A nanobody against a KEOPS complex subunit from Thermoprotei

One arginine stood out on the target's helix, a long, charged side chain among leucines and isoleucines. That helix and the edge of a neighboring β-strand formed the site for a 124-residue nanobody directed at a KEOPS complex subunit from Thermoprotei, or possibly one domain of it. All structures and binding changes here came from a computational model, and none was measured.

Target sequence: MRFSVIINLGLDDVDTAKAVSNALRPDDTDVPEGFSLKNYVINNSLIYVVNAVIDDSKKILTLNNVVDDILRHIILALSSIKSSR

Starting nanobody: QVQLVESGGGLVQAGGSLRLSCAASERTYSFAAAGWFRQAPGKEREFVAAILLRNGRTDYADSVKGRFTISRDNNKNTISLQMNSLKPEDTAVYYCAAFPRVPESSEIRIDLHWGQGTQVTVSS

Co-folded model of the target and the binder:
């Protein structure tokens, strides 16, 4: 079964989105087997995509941990961007 | 359409304490991750604290470690920031931000939500 988790982060401008994208760019050698992590910028938004092929219930727990870690890193990376308000 | 609402800000003397709370407009909102940020006039917004709700992991900016504590209040479904030993340099508008926990499905979309902010003023 294939799962897709799409994290959408709206930012003030495209330059901010690119800066956050570069800070969070996943390395393919660091991903669990069967997982694909990618991020890209569309307009002012950073889109972070996790794709996983889940063939047993243990990989659901792995997916949750991967997603949680990405969310944590996004929150930490927001510290250096301009106000989005 | 979910809104985050901060409360608990105000005026306090240096050395004092305040407790900020962040609540979602919908009672069924489930937090996956949350953070507090602050912005003083004329300065860039800075990270203060973050929490992961699955395991309770926390992260703090160096400038607040040992003084501030981020936590979840399960009874009120809120994210709190306890601020002790406050200093004038802690004066800022404080914002909460959060990602929701969504049900498992073959495709899940997670958006970041922001609050409107609450003013904290620490006088000498």
């Amino acid at each position: 079964m294939r799962f897709s988790v799409i994290i959408n982060l709206g930012l003030d401008d495209v330059d901010t989105a690119k800066a956050v994208s570069n800070a969070l760019r996943p390395d393919d050698t660091d991903v669990p087997e069967g997982f694909s992590l990618k991020n890209y910028v569309i307009n002012n938004s950073l889109i972070y995509v996790v794709n996983a092929v889940i063939d047993d219930s243990k990989k659901i727990l792995t997916l949750n941990n991967v997603v949680d870690d990405i969310l944590r890193h996004i929150i930490l990376a927001l510290s250096s961007i301009k106000s989005s308000r | 359409q979910v809104q985050l609402v901060e409360s608990g800000g105000g005026l306090v003397q240096a050395g004092g304490s305040l407790r900020l709370s962040c609540a979602a407009s919908e009672r069924t909102y489930s937090f996956a991750a949350a953070g507090w940020f602050r912005q003083a006039p004329g300065k860039e917004r800075e990270f203060v604290a973050a929490i992961l709700l699955r395991n309770g992991r926390t992260d703090y900016a160096d400038s607040v470690k040992g003084r501030f504590t981020i936590s979840r209040d399960n009874n009120k479904n809120t994210i709190s920031l306890q601020m002790n030993s406050l200093k004038p340099e802690d004066t800022a508008v404080y914002y909460c931000a959060a990602f929701p926990r969504v049900p498992e499905s073959s495709e899940i979309r997670i958006d970041l939500h922001w609050g409107q902010g609450t003013q904290v003023t620490v006088s000498s």

Numbering runs sequentially along each chain and follows no antibody scheme. The arginine was target R72, which formed a salt bridge with binder D59 and lay close to the like charge of binder R57. Binder F37, F47 and F99 covered the helix's hydrophobic face, including target L71 and I75. The nanobody's CDR3 loop ran along the target strand, making backbone hydrogen bonds to S4, I6 and N8. Each design was built on, and compared with, the best so far, called the reference.

The first design made the CDR3 changes E107→D and L112→Y, and its predicted affinity was much lower. Binder E107 had rested on target I6, and L112 on target L9. The model could not place the variant reliably, so there were no new contacts to read and no way to divide the loss between the changes.

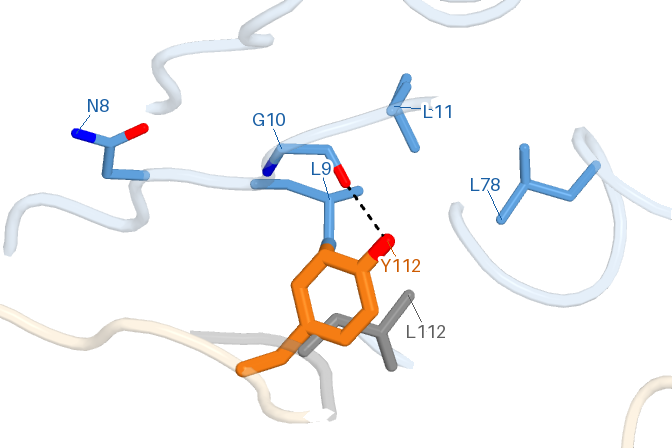
L112→Y near target N8, L9 and L78, with the old side chain in gray, the new one in orange and target residues in blue. Dashes in these pictures mark polar contacts in a single prediction; the text follows the consensus of the predictions, so the two can differ.

F99→L with I110→L also came out far behind in the prediction. Binder F99 had bridged strand and helix by touching target I7, L71, I74 and I75, while I110 lay against target V5 and I7. Both replacements stayed hydrophobic, yet no trustworthy binding arrangement emerged.

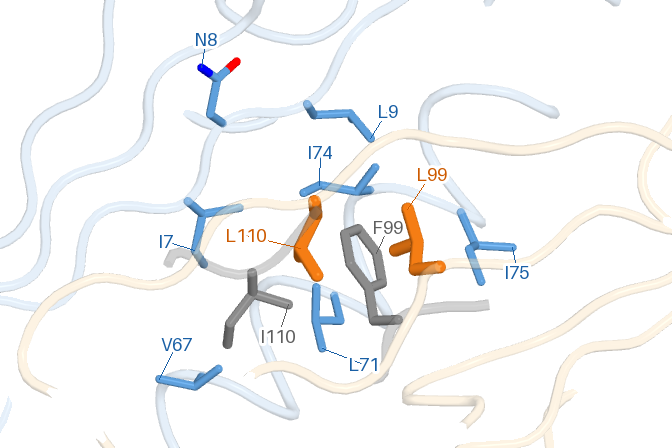
F99→L and I110→L near target I7, L71, I74 and I75.

Next came P103→R, S106→G and I110→L, which gave a much higher predicted affinity. Binder position 103 had no lasting target contact before or after, and G106 lost the backbone bond that serine had made to target S4. L110 kept the contacts of isoleucine and also reached target L71. Binder F99 gained target L9, D111 met target N8, and L112 formed a backbone bond to N8, although D59 lost target L76. Leucine, which branches farther from the backbone, may have fitted better between strand and helix, but no change was tested alone. All three were carried forward in the new reference.

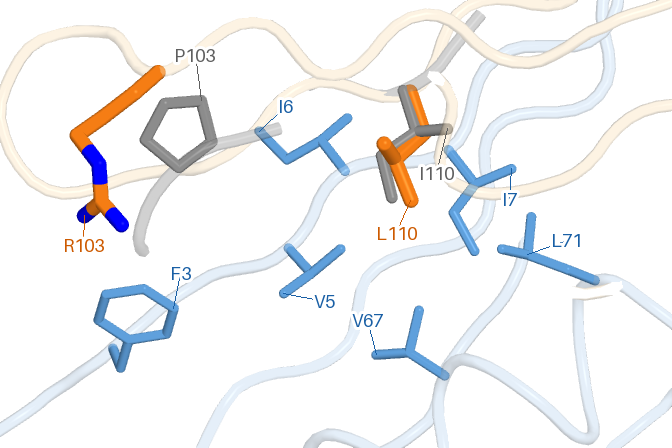
I110→L and P103→R, with target V5, I7, V67 and L71.

With A34→F in CDR1, predicted affinity was lower. Alanine had only grazed target I75, and the ring did no more. Meanwhile binder L52 lost target R72 and W114 lost target L78, suggesting that the added bulk disturbed the nanobody's own binding surface.

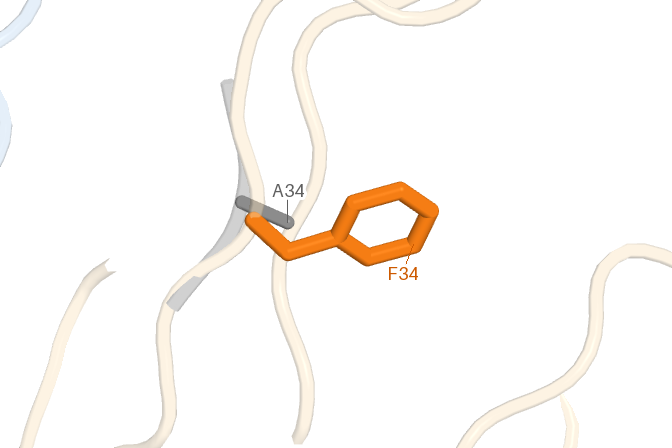
A34→F, with no target residue close enough to be drawn.

L112→A fell behind the reference in the prediction. Alanine preserved the backbone bond to target N8 and still touched target L9, but no longer reached target L78. Binder F37 and F47 also lost some helix contacts. The leucine's length probably helped seat the nanobody across both strand and helix.

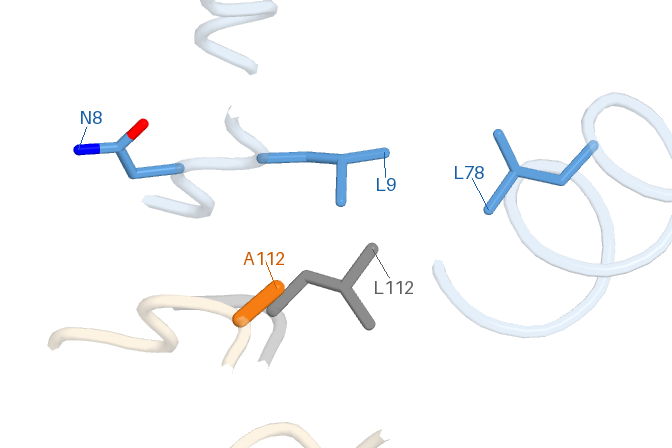
L112→A beside target N8, L9 and L78.

The combination of A34→L, A50→D and L110→E had a far lower predicted affinity. Binder A50 had lain against target I75, with A34 just brushing it, and L110 against target V5, I7 and L71. The variant could not be positioned with confidence. Burying carboxylates against hydrophobic side chains strips away their water without supplying a partner, a plausible cause of the loss.

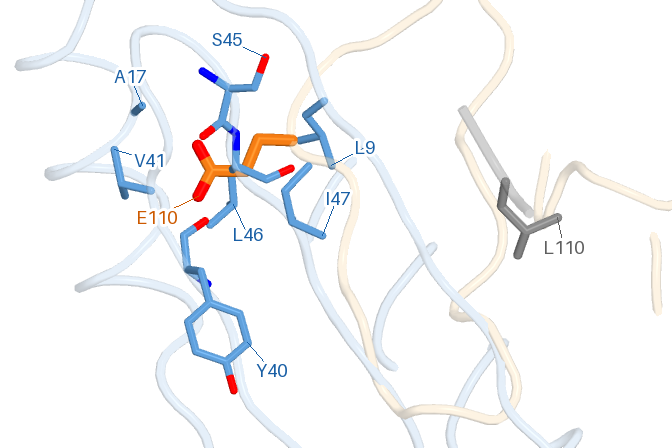
L110→E, with the variant laid onto the earlier design's pose and target L9, Y40, V41 and I47 drawn.

N55→T with L110→A finished far behind in the prediction. Position 55 in CDR2 only skimmed target D68 in either form. A110 held its backbone bonds to target I6 and N8 but gave up the packing against V5, I7 and L71. Binder D111 and L112 also lost their hold on target N8, and F47 lost target I75. The shortened side chain at 110 was the likelier cause, implying that backbone pairing needed hydrophobic support.

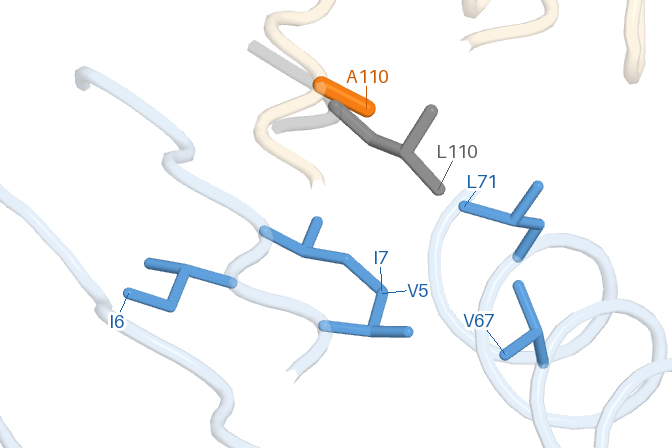
L110→A near target V5, I7 and L71.

Predicted affinity was also much lower for I108→T, L110→D and D111→E. In the reference, binder I108 and L110 paired with the target strand, and D111 touched target N8. No dependable complex was modelled for the variant. Aspartate put a charge where leucine had met hydrophobic residues, although the other changes may have contributed.

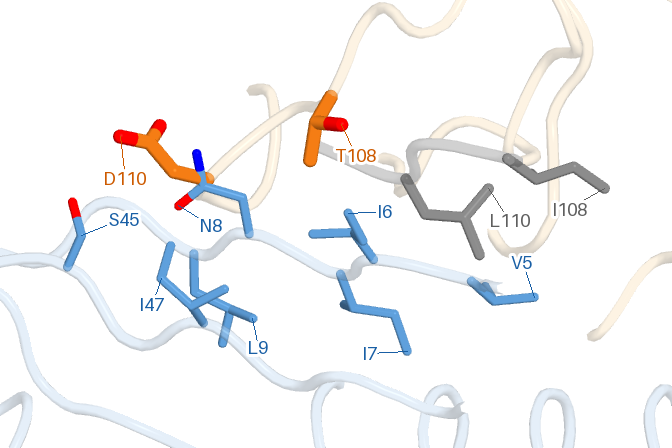
L110→D and I108→T, with the variant laid onto the earlier design's pose near target V5, I6, I7 and N8.

A design carrying A34→S, R109→L and L110→Q came out a long way behind in the prediction. It altered the binder's marginal contact with target I75, the packing of R109 on target I6, and the hydrophobic contact at 110. Its placement was again uncertain. Glutamine is neutral, so if position 110 was responsible, polarity was unwelcome there even without a charge.

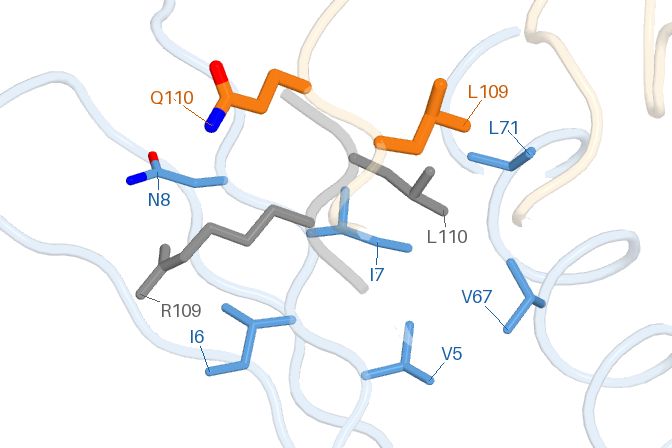
L110→Q and R109→L near target V5, I6, I7 and L71.

R54→H, E107→M and R109→M together had a lower predicted affinity. The methionines kept the existing contacts, 107 with target S4 and 109 with target I6. In CDR2, R54 had formed a salt bridge with target D68 and a hydrogen bond to target N65. Histidine gave up both, hydrogen bonding to D68 instead and still touching target N64. That was the most visible difference, but it could not be singled out as the cause.

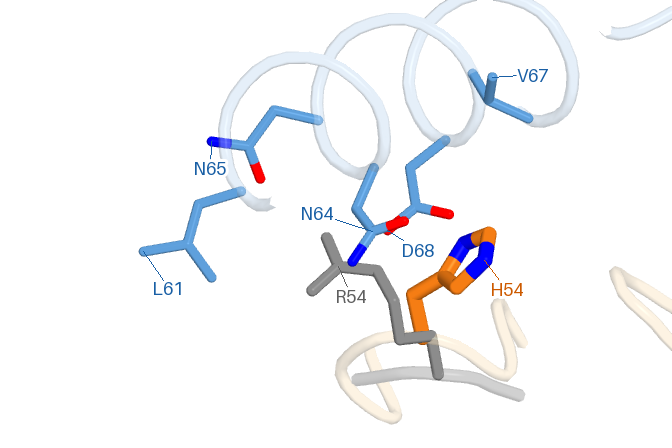
R54→H beside target N64, N65 and D68.

E107→L paired with L110→T was far behind in the prediction. Binder L107 added target I6 to its contact with S4. T110 retained the backbone bonds and target I7 but lost V5 and L71, and binder F99 lost target L9. As with alanine, a small residue at 110 appeared to leave the space between strand and helix underfilled.

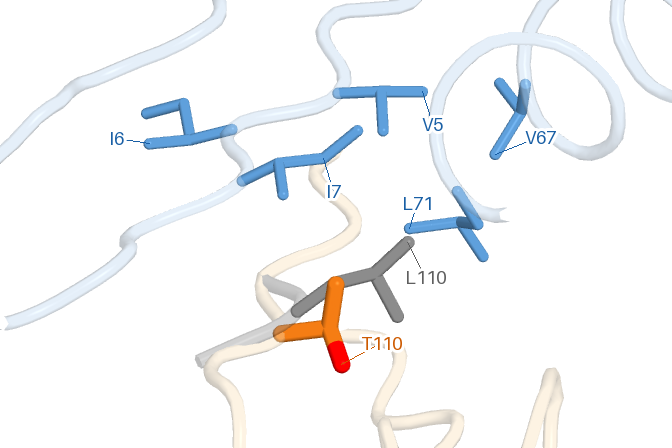
L110→T near target V5, I7 and L71.

For I108→W alone, predicted affinity was lower. Tryptophan kept the backbone bonds to target S4 and I6 and added packing against target F3, V5, L63 and N64. These contacts did not explain the result, a reminder that touching more of a target need not mean fitting it better.

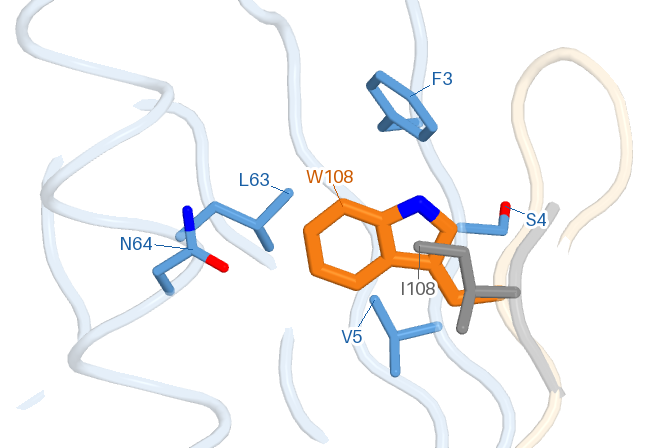
I108→W among target F3, V5, L63 and N64.

The single change E107→R came out ahead in the prediction. Binder E107 had touched only target S4 in the reference, whereas arginine also lay against target I6, though binder F99 lost target L9. No salt bridge appeared, so the benefit may have come from arginine's long hydrocarbon stem covering the strand, or from removing the negative charge. This design became the reference.

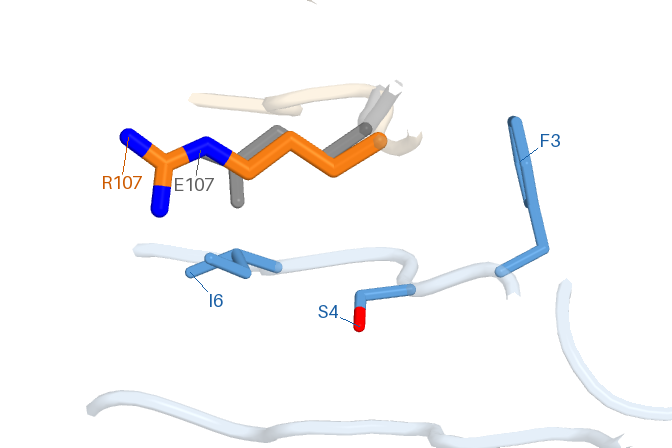
E107→R beside target F3, S4 and I6.

F99→L, now on its own, gave a far lower predicted affinity. The binder's ring had covered target I7, L71 and I74, and without it the model found no convincing complex. Leucine presumably lacked the breadth to span strand and helix. This change could therefore have accounted for the earlier loss when it accompanied I110→L.

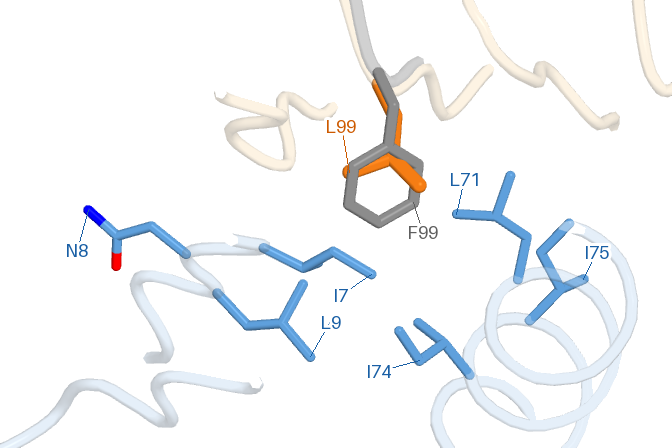
F99→L near target I7, L71, I74 and I75.

G106→Y, L110→F and L112→I left the design far behind in the prediction. In the current reference, binder G106 made a backbone bond to target S4, L110 packed against target V5, I7 and L71, and L112 reached target L9 and L78. The variant had no reliable placement. Two new rings and a β-branched residue may have crowded this closely fitted stretch, but their effects could not be separated.

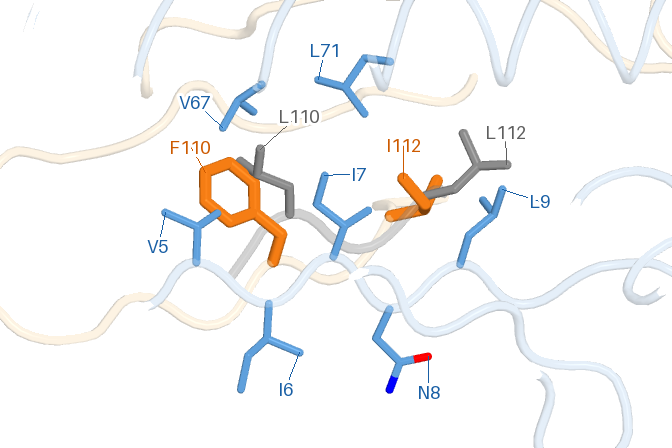
L110→F and L112→I near target V5, I7, L9 and L71.

With R54→S and D111→T, predicted affinity was essentially unchanged. Binder S54 hydrogen bonded to target D68, giving up arginine's salt bridge and its contacts with target N64 and N65. T111 packed against target N8, which aspartate now only brushed. Either the salt bridge was worth little or threonine compensated for it. Neither change was kept.

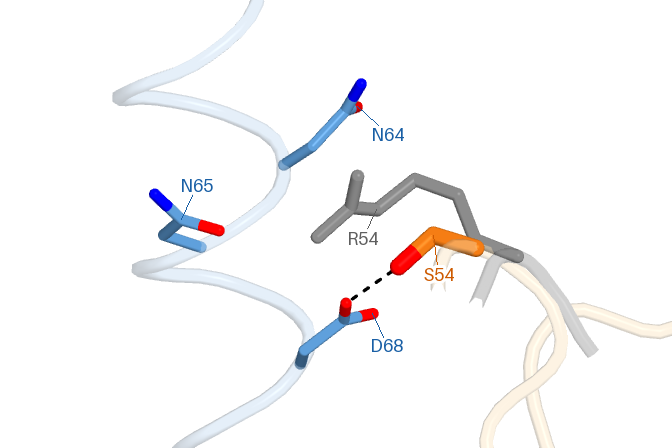
R54→S beside target N64, N65 and D68.

D59→Y with R107→L had a higher predicted affinity. Binder Y59 exchanged the salt bridge with target R72 for packing across R72, I75 and L76, while L107 touched target S4 and I6 as arginine had. Binder L52 gained target L71 and I75 but lost D68, R45 gained a backbone bond to target S83, and F37 and F47 lost target S79 and L76, respectively. A ring can lie along an arginine's stem and cover its hydrophobic neighbors too, which may explain the gain, though neither change was isolated. Both were kept.

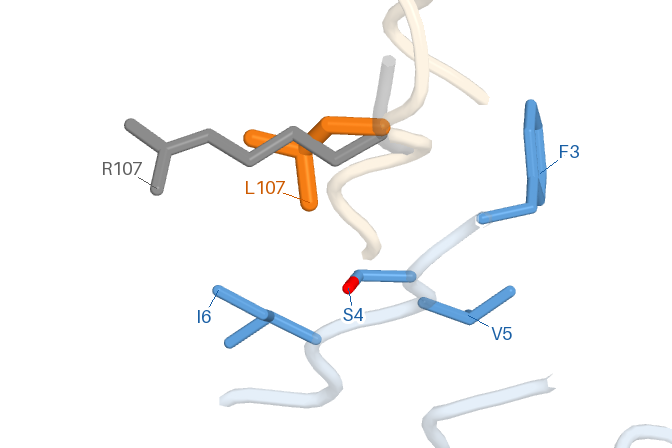
R107→L beside target F3, S4, V5 and I6.

That design was the best overall, with a confidently modelled interface and a predicted affinity far higher than at the start. It carried D59→Y, P103→R, S106→G, E107→L and I110→L.

Final nanobody: QVQLVESGGGLVQAGGSLRLSCAASERTYSFAAAGWFRQAPGKEREFVAAILLRNGRTYYADSVKGRFTISRDNNKNTISLQMNSLKPEDTAVYYCAAFPRVRESGLIRLDLHWGQGTQVTVSS

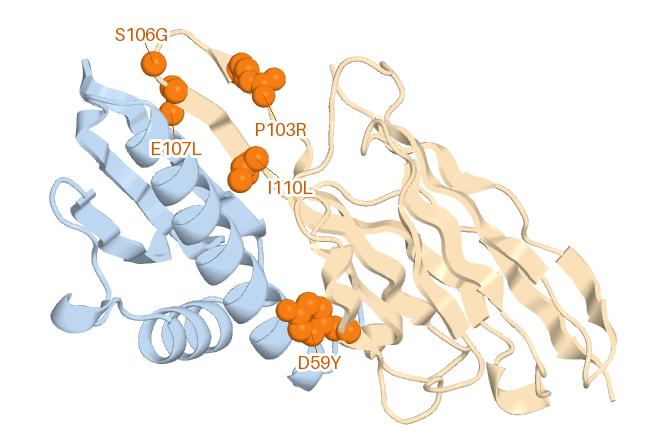
The whole final complex, with the target in pale blue, the binder in pale orange and side chains that differ from the start as orange spheres.

For this target, the predictions favor a CDR3 that pairs with the backbone of target S4, I6 and N8 and fills the space between strand and helix with well-sized hydrophobic side chains. On the binder, that means phenylalanine at 99, leucine at 110 and 112, and isoleucine rather than tryptophan at 108. Position 107 appears to suit arginine or leucine lying across target S4 and I6. Over the helix, the favored design keeps binder F37, F47 and L52 on the hydrophobic face and places tyrosine at 59 against target R72, I75 and L76, while the salt bridge from position 54 may be dispensable. The predictions argue against added bulk at binder 34, shrinking 99 or 112, and small, polar or charged residues at 110, which appeared only in combination with other changes but always in designs that fell far behind.